Engineer: A loop cysteine sits in the site on our target, the molybdenum cofactor biosynthesis protein MoaE from Methanococcales. The binder is a nanobody, numbered sequentially along its chain.

Target: MKVYSNYQEFKDTVERLIDKYKGEMGCYVSITGYVRNYDIVDGKKVPSEGIVVNDMSKEIENILEDALERFDIIDVVVYHNIGCLKVGDIITSIYVFARHRKEAFLACQYIIDEIKKYH

Starting nanobody: EVQLVESGGGLVQPGGSLTLSCAASGSTSTPAGMAWYRQAPGKKRELVAGITVQGVPTYMDSVKGRFTISRDNAKNSVYLQMNSLRAEDTAVYYCAAAEGYIGRFSYWGQGTLVTVSS

This is the structural model for those sequences.
């Protein structure tokens, strides 16, 4: 399983994978997105009190399968928070495990860019 | 432009119940998610309950087990069943809606007052 909607299960999985890939991985890259108290609309800062995140688990699974085929990475896991989120809540967290940092960065960027198409 | 119209507020005794309703109208796509926020005097507006287009609810801790959010996608409506009401639930309740699969709540109703008092 690569897409998690429970944050503690995600965090436990990340720790397990760090241990599992000892010796093989040269690095991991992660990005964690948070709900801000503002948005940028037409170049202007506007207040935001929260967001909705609809369930995109199937779409994210497909994005991760594509990333694993396109990039020389070892593994990837994603936290996908679902529901009506408050300022400061985690939206998404991505961990990419790789032998070399360039592929880790490229895959991570690919994944977040593909997820953002649903914004 | 989406317009939101709340109804169902009023005066109720502690332990009582109310149902809030919110209808969305306009020429845009159906909102991806809908929510109820509330604002008590002197406090910041806070999320009470929200619901995704797939029907996944979110509740603030203090209302879990007492409030139930639901939606009727055919009517573009969201409902908040409020049971076991307490004085601290007194507030103006606002309906909110978001655009897109992931997005901020950008449409807001005018609010409906709920007063919980003896």
């Amino acid at each position: 399983m690569k897409v998690y909607s429970n944050y503690q299960e995600f965090k436990d999985t990340v720790e397990r994978l760090i241990d599992k890939y000892k010796g093989e991985m040269g690095c991991y890259v992660s990005i964690t997105g948070y709900v801000r108290n503002y948005d940028i609309v037409d170049g202007k800062k506007v207040p935001s009190e929260g967001i909705v995140v609809n369930d995109m688990s199937k779409e994210i699974e497909n994005i991760l399968e594509d990333a694993l085929e396109r990039f020389d990475i070892i593994d990837v896991v994603v936290y996908h928070n679902i529901g009506c989120l408050k300022v400061g809540d985690i939206i998404t967290s991505i961990y990419v495990f790789a032998r070399h940092r360039k592929e880790a960065f490229l895959a991570c960027q690919y994944i977040i860019d593909e997820i953002k198409k649903y914004h | 432009e989406v317009q939101l119209v709340e109804s169902g507020g009023g005066l109720v005794q502690p332990g009582g119940s109310l149902t809030l309703s919110c209808a969305a109208s306009g020429s845009t796509s159906t909102p991806a998610g809908m929510a109820w926020y509330r604002q008590a005097p002197g406090k910041k507006r806070e999320l009470v309950a929200g619901i995704t287009v797939q029907g996944v609810p979110t509740y603030m801790d203090s209302v879990k087990g007492r409030f139930t959010i639901s939606r009727d996608n055919a009517k573009n409506s969201v409902y908040l069943q409020m049971n076991s009401l307490r004085a601290e639930d007194t507030a103006v309740y606002y309906c909110a809606a978001a655009e897109g699969y992931i997005g901020r709540f950008s449409y807001w109703g005018q609010g409906t007052l709920v007063t919980v008092s003896s």

Analyst: That cysteine is Cys84, which meets the binder's Leu47, Thr58 and Phe105. The binder's CDR3 loop makes backbone hydrogen bonds with target Gly50, Val52 and Asn54. All structures and binding outcomes here are computational estimates, and none has been measured. Each step is compared with the template, the best design so far.

Engineer: Should I prioritize I102L when choosing which binders to make?

Analyst: No particular reason; predicted binding is about unchanged. In CDR3, Ile102 rests against target Val53, Met56 and His119. Leucine trades Met56 for target Ile51, plausibly an even exchange of hydrophobic contact. The start remains the template.

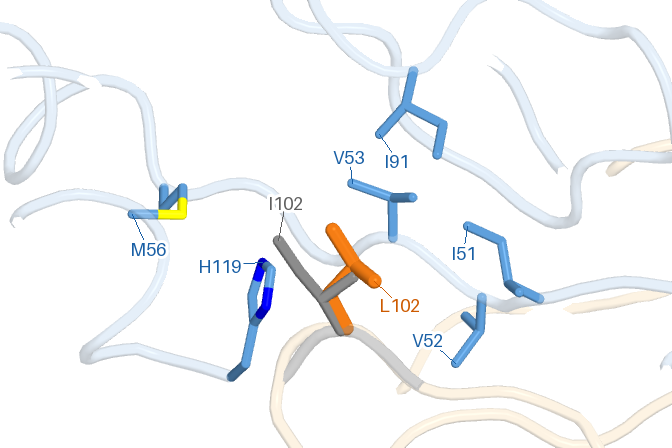
I102L, with the old side chain gray, the new one orange and target residues blue, including Ile51, Val53, Met56 and His119. Dashes in these pictures mark polar contacts in a single prediction; some don't hold up in repeat predictions, and the text doesn't count them.

Engineer: I only have budget for variants that improve binding. Does P31I qualify?

Analyst: It qualifies; predicted binding goes up, and P31I enters the template. Neither residue at this CDR1 position touches the target steadily. Elsewhere, binder Val56 gains contact with target Ile82, while binder Val53 loses a backbone hydrogen bond to target Asn54. These contacts don't clearly explain the gain.

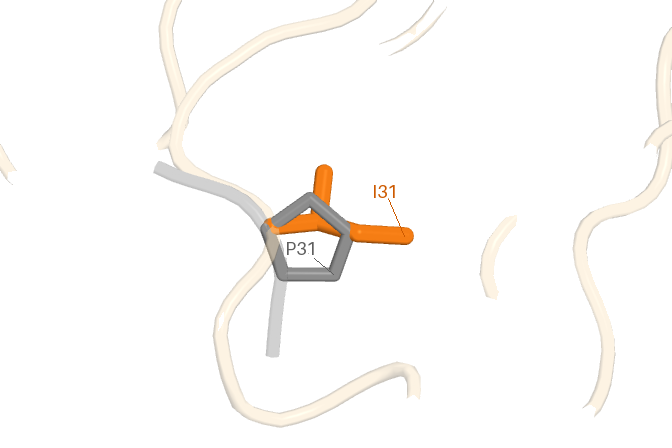
P31I, with no target residue close enough to be drawn.

Engineer: If G33L and G103A were made, would you call the result a stronger or weaker binder?

Analyst: Far weaker, by prediction, so neither is kept. Gly33 in CDR1 grazes target Val52, and Gly103 in CDR3 bonds to that residue's backbone. The variant cannot be placed reliably on the target. Added side chains may crowd a close approach, but either change could be responsible.

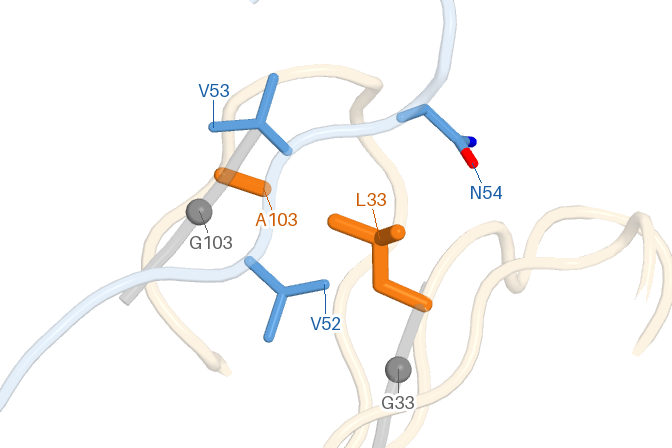
G33L and G103A, with target Val52, Val53 and Asn54.

Engineer: Is complex formation favoured or disfavoured by I51W with T58D?

Analyst: Strongly disfavoured in the model, and the template stands. In CDR2, position 51 only brushes target Cys84 with either side chain. Thr58 lies against that cysteine and hydrogen-bonds to its backbone, whereas aspartate holds no steady contact. Losing the hydroxyl may matter, though the bulky tryptophan could also disturb the nanobody's own packing.

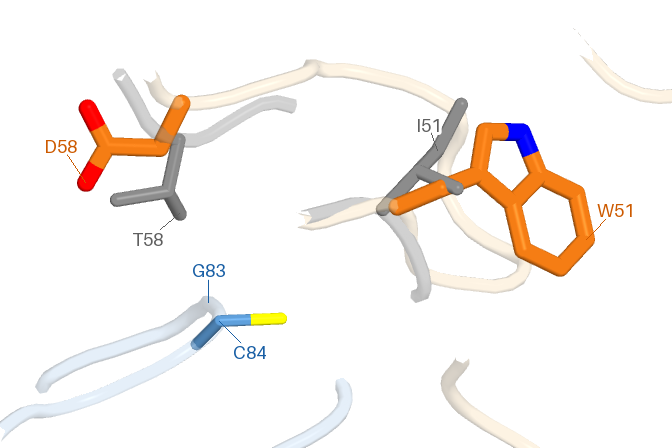
I51W and T58D, with target Gly83 and Cys84.

Engineer: So if I introduce Y101V, does binding go down?

Analyst: No, it is expected to hold steady. Valine gives up Tyr101's packing against target Asn54, but keeps the backbone hydrogen bonds to it and still touches target Met56. The aromatic ring seems dispensable at this CDR3 position, though without a gain the template retains it.

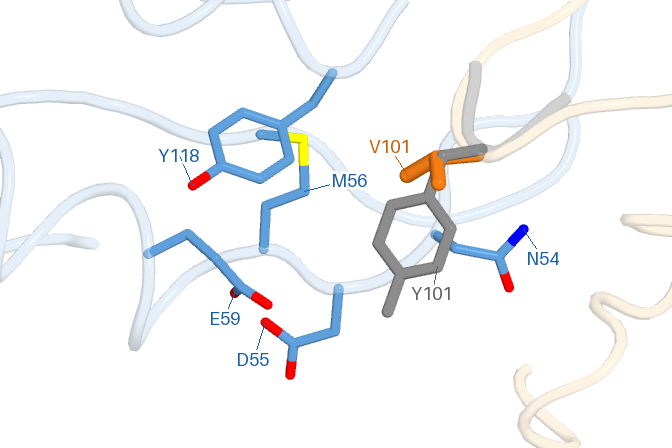
Y101V, with target Asn54, Met56 and Tyr118.

Engineer: Does T58N deserve priority?

Analyst: Not especially; computed binding is much the same, so Thr58 stays. Asparagine preserves both the contact with target Cys84 and the bond to its backbone, suggesting that an amide can stand in for the hydroxyl. Some packing elsewhere lapses, including binder Leu47 against target Lys86, without evident cost.

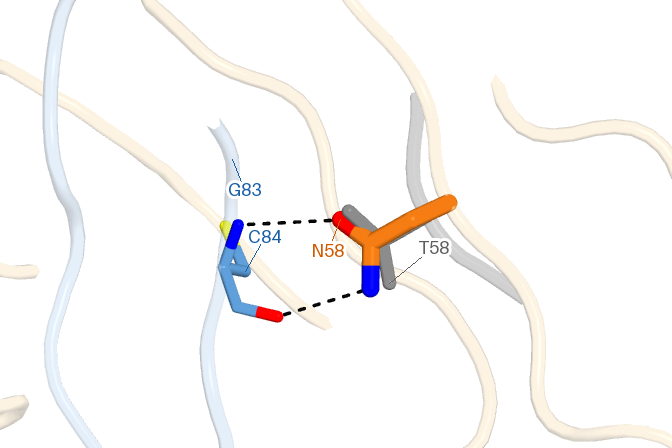
T58N, with target Gly83 and Cys84.

Engineer: Does G50I earn a place in my budget?

Analyst: It doesn't; predicted binding falls sharply, and the glycine stays. The binder's Gly50, in CDR2, lightly touches target Cys84, and with isoleucine there no dependable bound arrangement emerges. A branched side chain probably has no room so near that target loop.

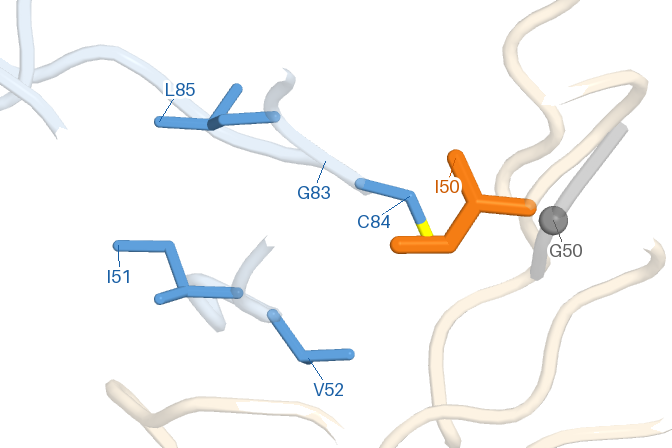
G50I laid onto the template's pose, with target Val52, Gly83, Cys84 and Leu85.

Engineer: Would V53T make a stronger or weaker binder?

Analyst: Neither; the prediction is comparable to before, and the template is unchanged. The binder's Val53, in CDR2, only skims target Asn54, as does threonine. They are similar in shape, and the added hydroxyl appears to find no useful partner.

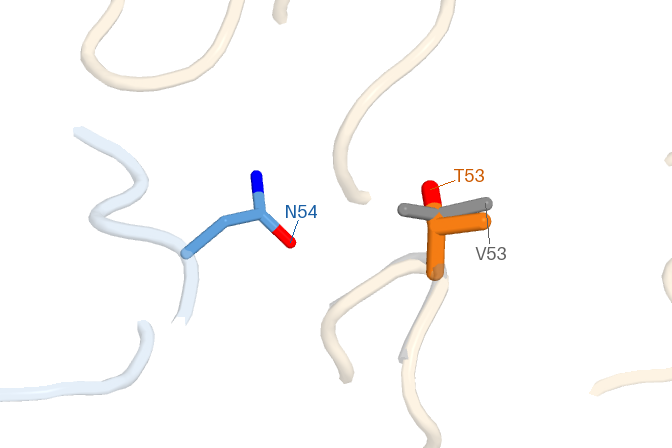
V53T, with target Asn54.

Engineer: Do T58N and Y101I together favour or disfavour the complex?

Analyst: Neither; modelled formation is essentially unaffected, so they aren't carried forward. Asn58 again keeps threonine's bond to target Cys84. Ile101 retains tyrosine's contacts with target Asn54 and Met56 and also reaches Tyr118, while packing against target Asp55, Ile82 and Lys86 is lost elsewhere. The gains and losses may cancel.

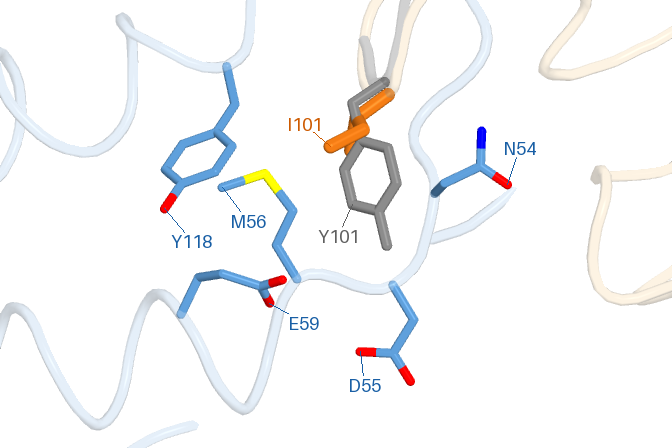
Y101I, with target Asn54, Met56 and Tyr118.

Engineer: If I combine G50I with V53I, does binding go down?

Analyst: Yes, it drops steeply in the prediction, and both are set aside. The original CDR2 residues make only glancing contact, with target Cys84 and Asn54 respectively, and the variant has no trustworthy placement. G50I does this alone, so we learn little about V53I.

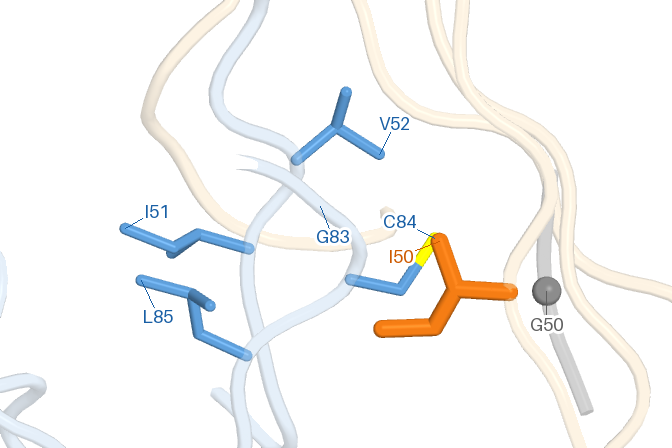
G50I laid onto the template's pose, with target Ile51, Val52 and Cys84.

Engineer: Should I prioritize R104K with F105Y?

Analyst: No, deprioritize this CDR3 pair; predicted binding falls. Lysine keeps Arg104's salt bridge to target Asp39, but loses target Ser48 and sits near the like charge of target Arg36. Tyrosine gains contact with target Glu49, but loses Phe105's backbone bond to target Gly50 and its packing against target Ile51 and Cys84. Either charge repulsion or a displaced ring could account for the decline.

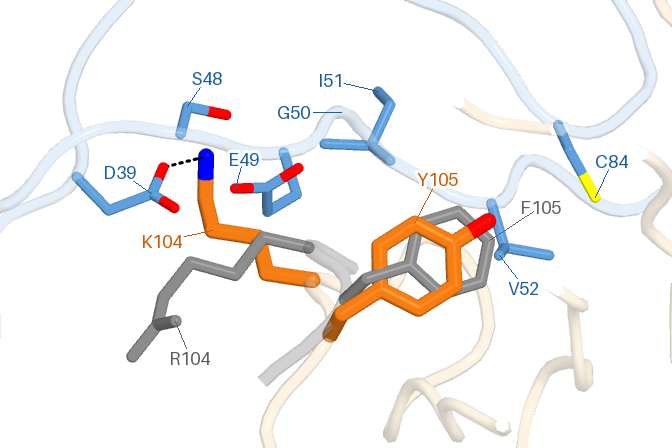
R104K and F105Y, with target Asp39, Glu49, Gly50, Val52 and Cys84.

Engineer: Does G103Y qualify if I pay only for improvements?

Analyst: It doesn't; computed binding goes down, so Gly103 stays. Tyrosine keeps the backbone bond to target Val52 and adds packing there. However, binder Tyr101 loses its hydrogen bonds to target Asn54 while picking up His119. The new ring seems to shift CDR3, costing more in backbone pairing than the extra contact repays.

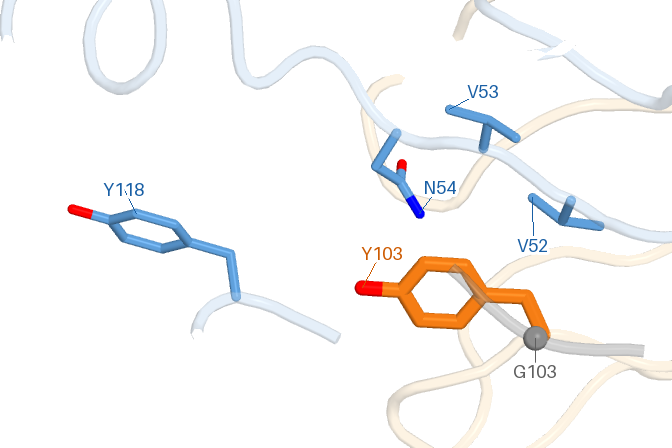
G103Y, with target Val52, Val53, Asn54 and Tyr118.

Engineer: Would you call A32N stronger or weaker?

Analyst: Neither; expected binding is comparable, and the template holds. In CDR1, Ala32's backbone hydrogen bond to target Asn54 gives way to a faint touch. Binder Thr52 and Val53 engage Asn54 instead, perhaps compensating for that and for some packing lost elsewhere.

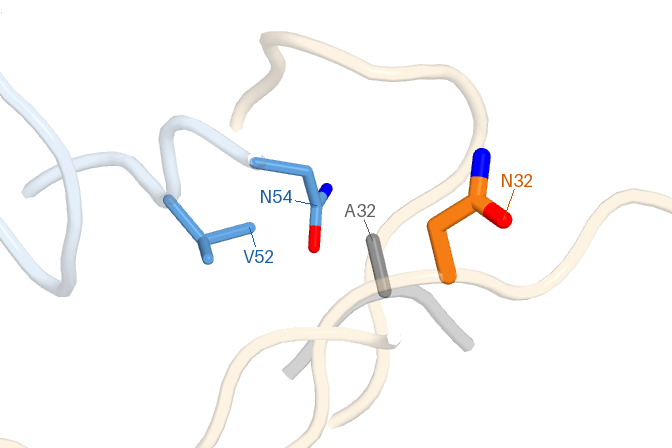
A32N, with target Val52 and Asn54.

Engineer: Is complex formation favoured or disfavoured by Y101P?

Analyst: Favoured, by prediction, and Y101P joins P31I in the template. Proline keeps the backbone bonds to target Asn54, presumably through its carbonyl, since it has no amide hydrogen. It still meets target Met56 and swaps packing against Asn54 for Tyr118. Isoleucine also reaches Tyr118 in a variant with no gain, so the likelier benefit is that proline's ring holds CDR3 in a suitable shape.

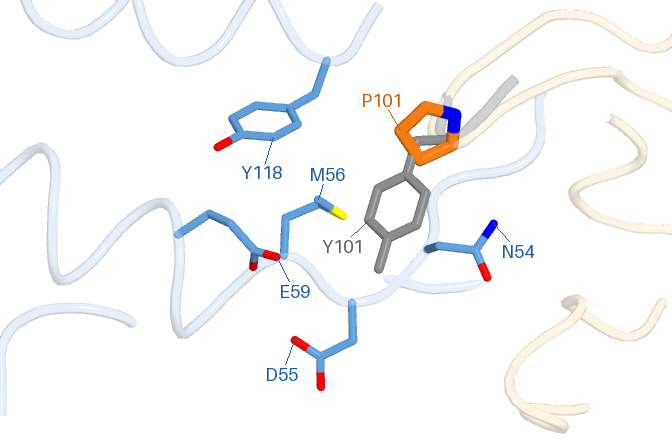
Y101P, with target Asn54, Met56 and Tyr118.

Engineer: So if I introduce T52Y and F105T, does binding go down?

Analyst: Yes, the predicted drop is large, and neither is kept. Thr52 in CDR2 sits against target Val52 and Gly83, while Phe105 bonds to target Gly50 and covers target Ile51 and Cys84. The variant yields no convincing complex. Tyrosine may overfill one spot, or threonine may leave a hollow at the other; this step can't separate them.

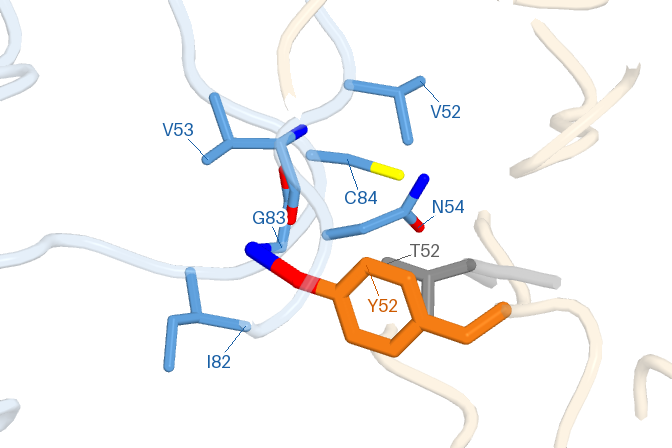
T52Y, with target Val52, Asn54, Gly83 and Cys84.

Engineer: Should T58L with I102H be high on my list?

Analyst: No; modelled binding falls a long way, and the template stands. Leucine lacks Thr58's hydroxyl and loses the bond to target Cys84. Histidine gives up Ile102's packing against target Val53 and His119, merely grazing target Ile51 and Val52. Bonds from binder Ala32 and Gln54 to the target also vanish. Both changes plausibly put the wrong polarity in place, but their shares are unknown.

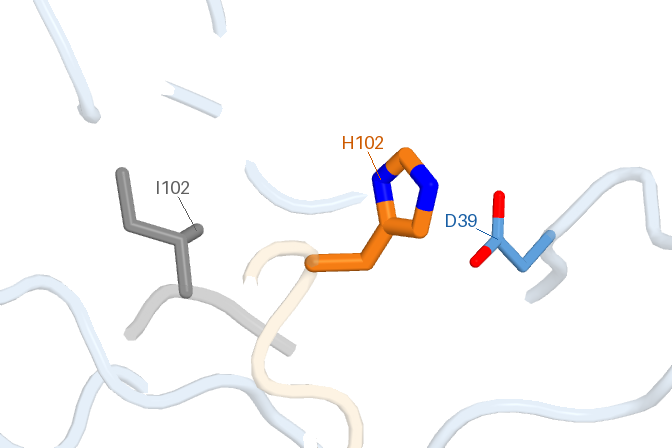
I102H, with the old binder laid onto the new pose and target Asp39 drawn.

Engineer: Does A32H with G100R qualify for the budget?

Analyst: It qualifies; predicted binding rises, and both enter the template. His32 keeps alanine's backbone bond to target Asn54. In CDR3, Gly100 has no lasting contact, whereas arginine hydrogen-bonds to the backbones of target Lys117 and His119 and leans against His119. Its long side chain, rich in hydrogen-bond donors, seems suited to the target's C-terminal end. Binder Thr52 also moves its contact to Asn54, which binder Val53 now engages too. Neither change can take sole credit.

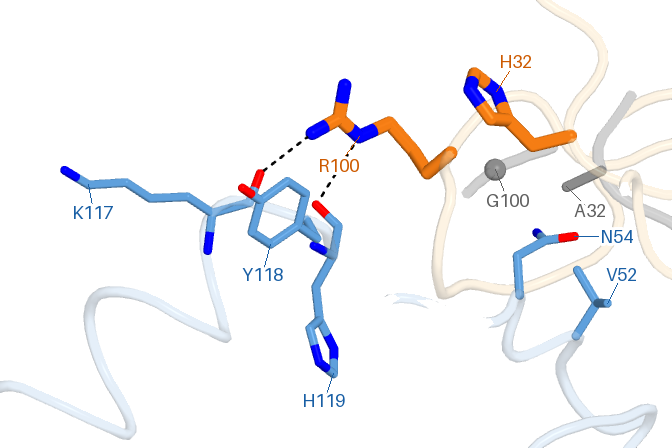
A32H and G100R, with target Asn54, Lys117, Tyr118 and His119.

Engineer: Which design ranks best overall?

Analyst: The one carrying P31I, A32H, G100R and Y101P. It is predicted to bind far better than the start, with a confidently modelled interface.

Its sequence: EVQLVESGGGLVQPGGSLTLSCAASGSTSTIHGMAWYRQAPGKKRELVAGITVQGVPTYMDSVKGRFTISRDNAKNSVYLQMNSLRAEDTAVYYCAAAERPIGRFSYWGQGTLVTVSS

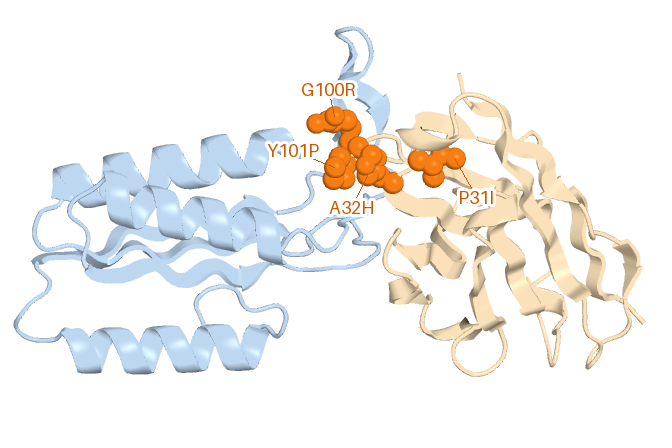
The whole final complex, with the target pale blue, the binder pale orange and side chains that differ from the start as orange spheres.

Engineer: What does this target want from a binder?

Analyst: The predictions favour a CDR3 whose backbone pairs with target Val52 and Asn54. On the binder, that means glycine at 103 and preferably proline at 101, although tyrosine, valine and isoleucine are tolerated there. They favour isoleucine or leucine at 102, against target Val53 and His119, and Arg100 reaching the target's C-terminus, a benefit seen only alongside His32. Binder Ile31 helps for reasons the contacts leave open.

Around target Cys84, they favour a neutral hydrogen-bonding side chain at binder position 58, threonine or asparagine, with Phe105 and Gly50 retained. The framework's Tyr37, Arg45 and Trp108 hold target Glu49, with Arg45 supplying a salt bridge, though no step varies them.

The clearest thing to avoid is bulk at binder positions 50 and 103, where single changes lower predicted binding. Larger residues at 33, 51 or 52, aspartate or leucine at 58, histidine at 102, and replacements for Arg104 or Phe105 are also suspect, but that evidence comes only from paired changes.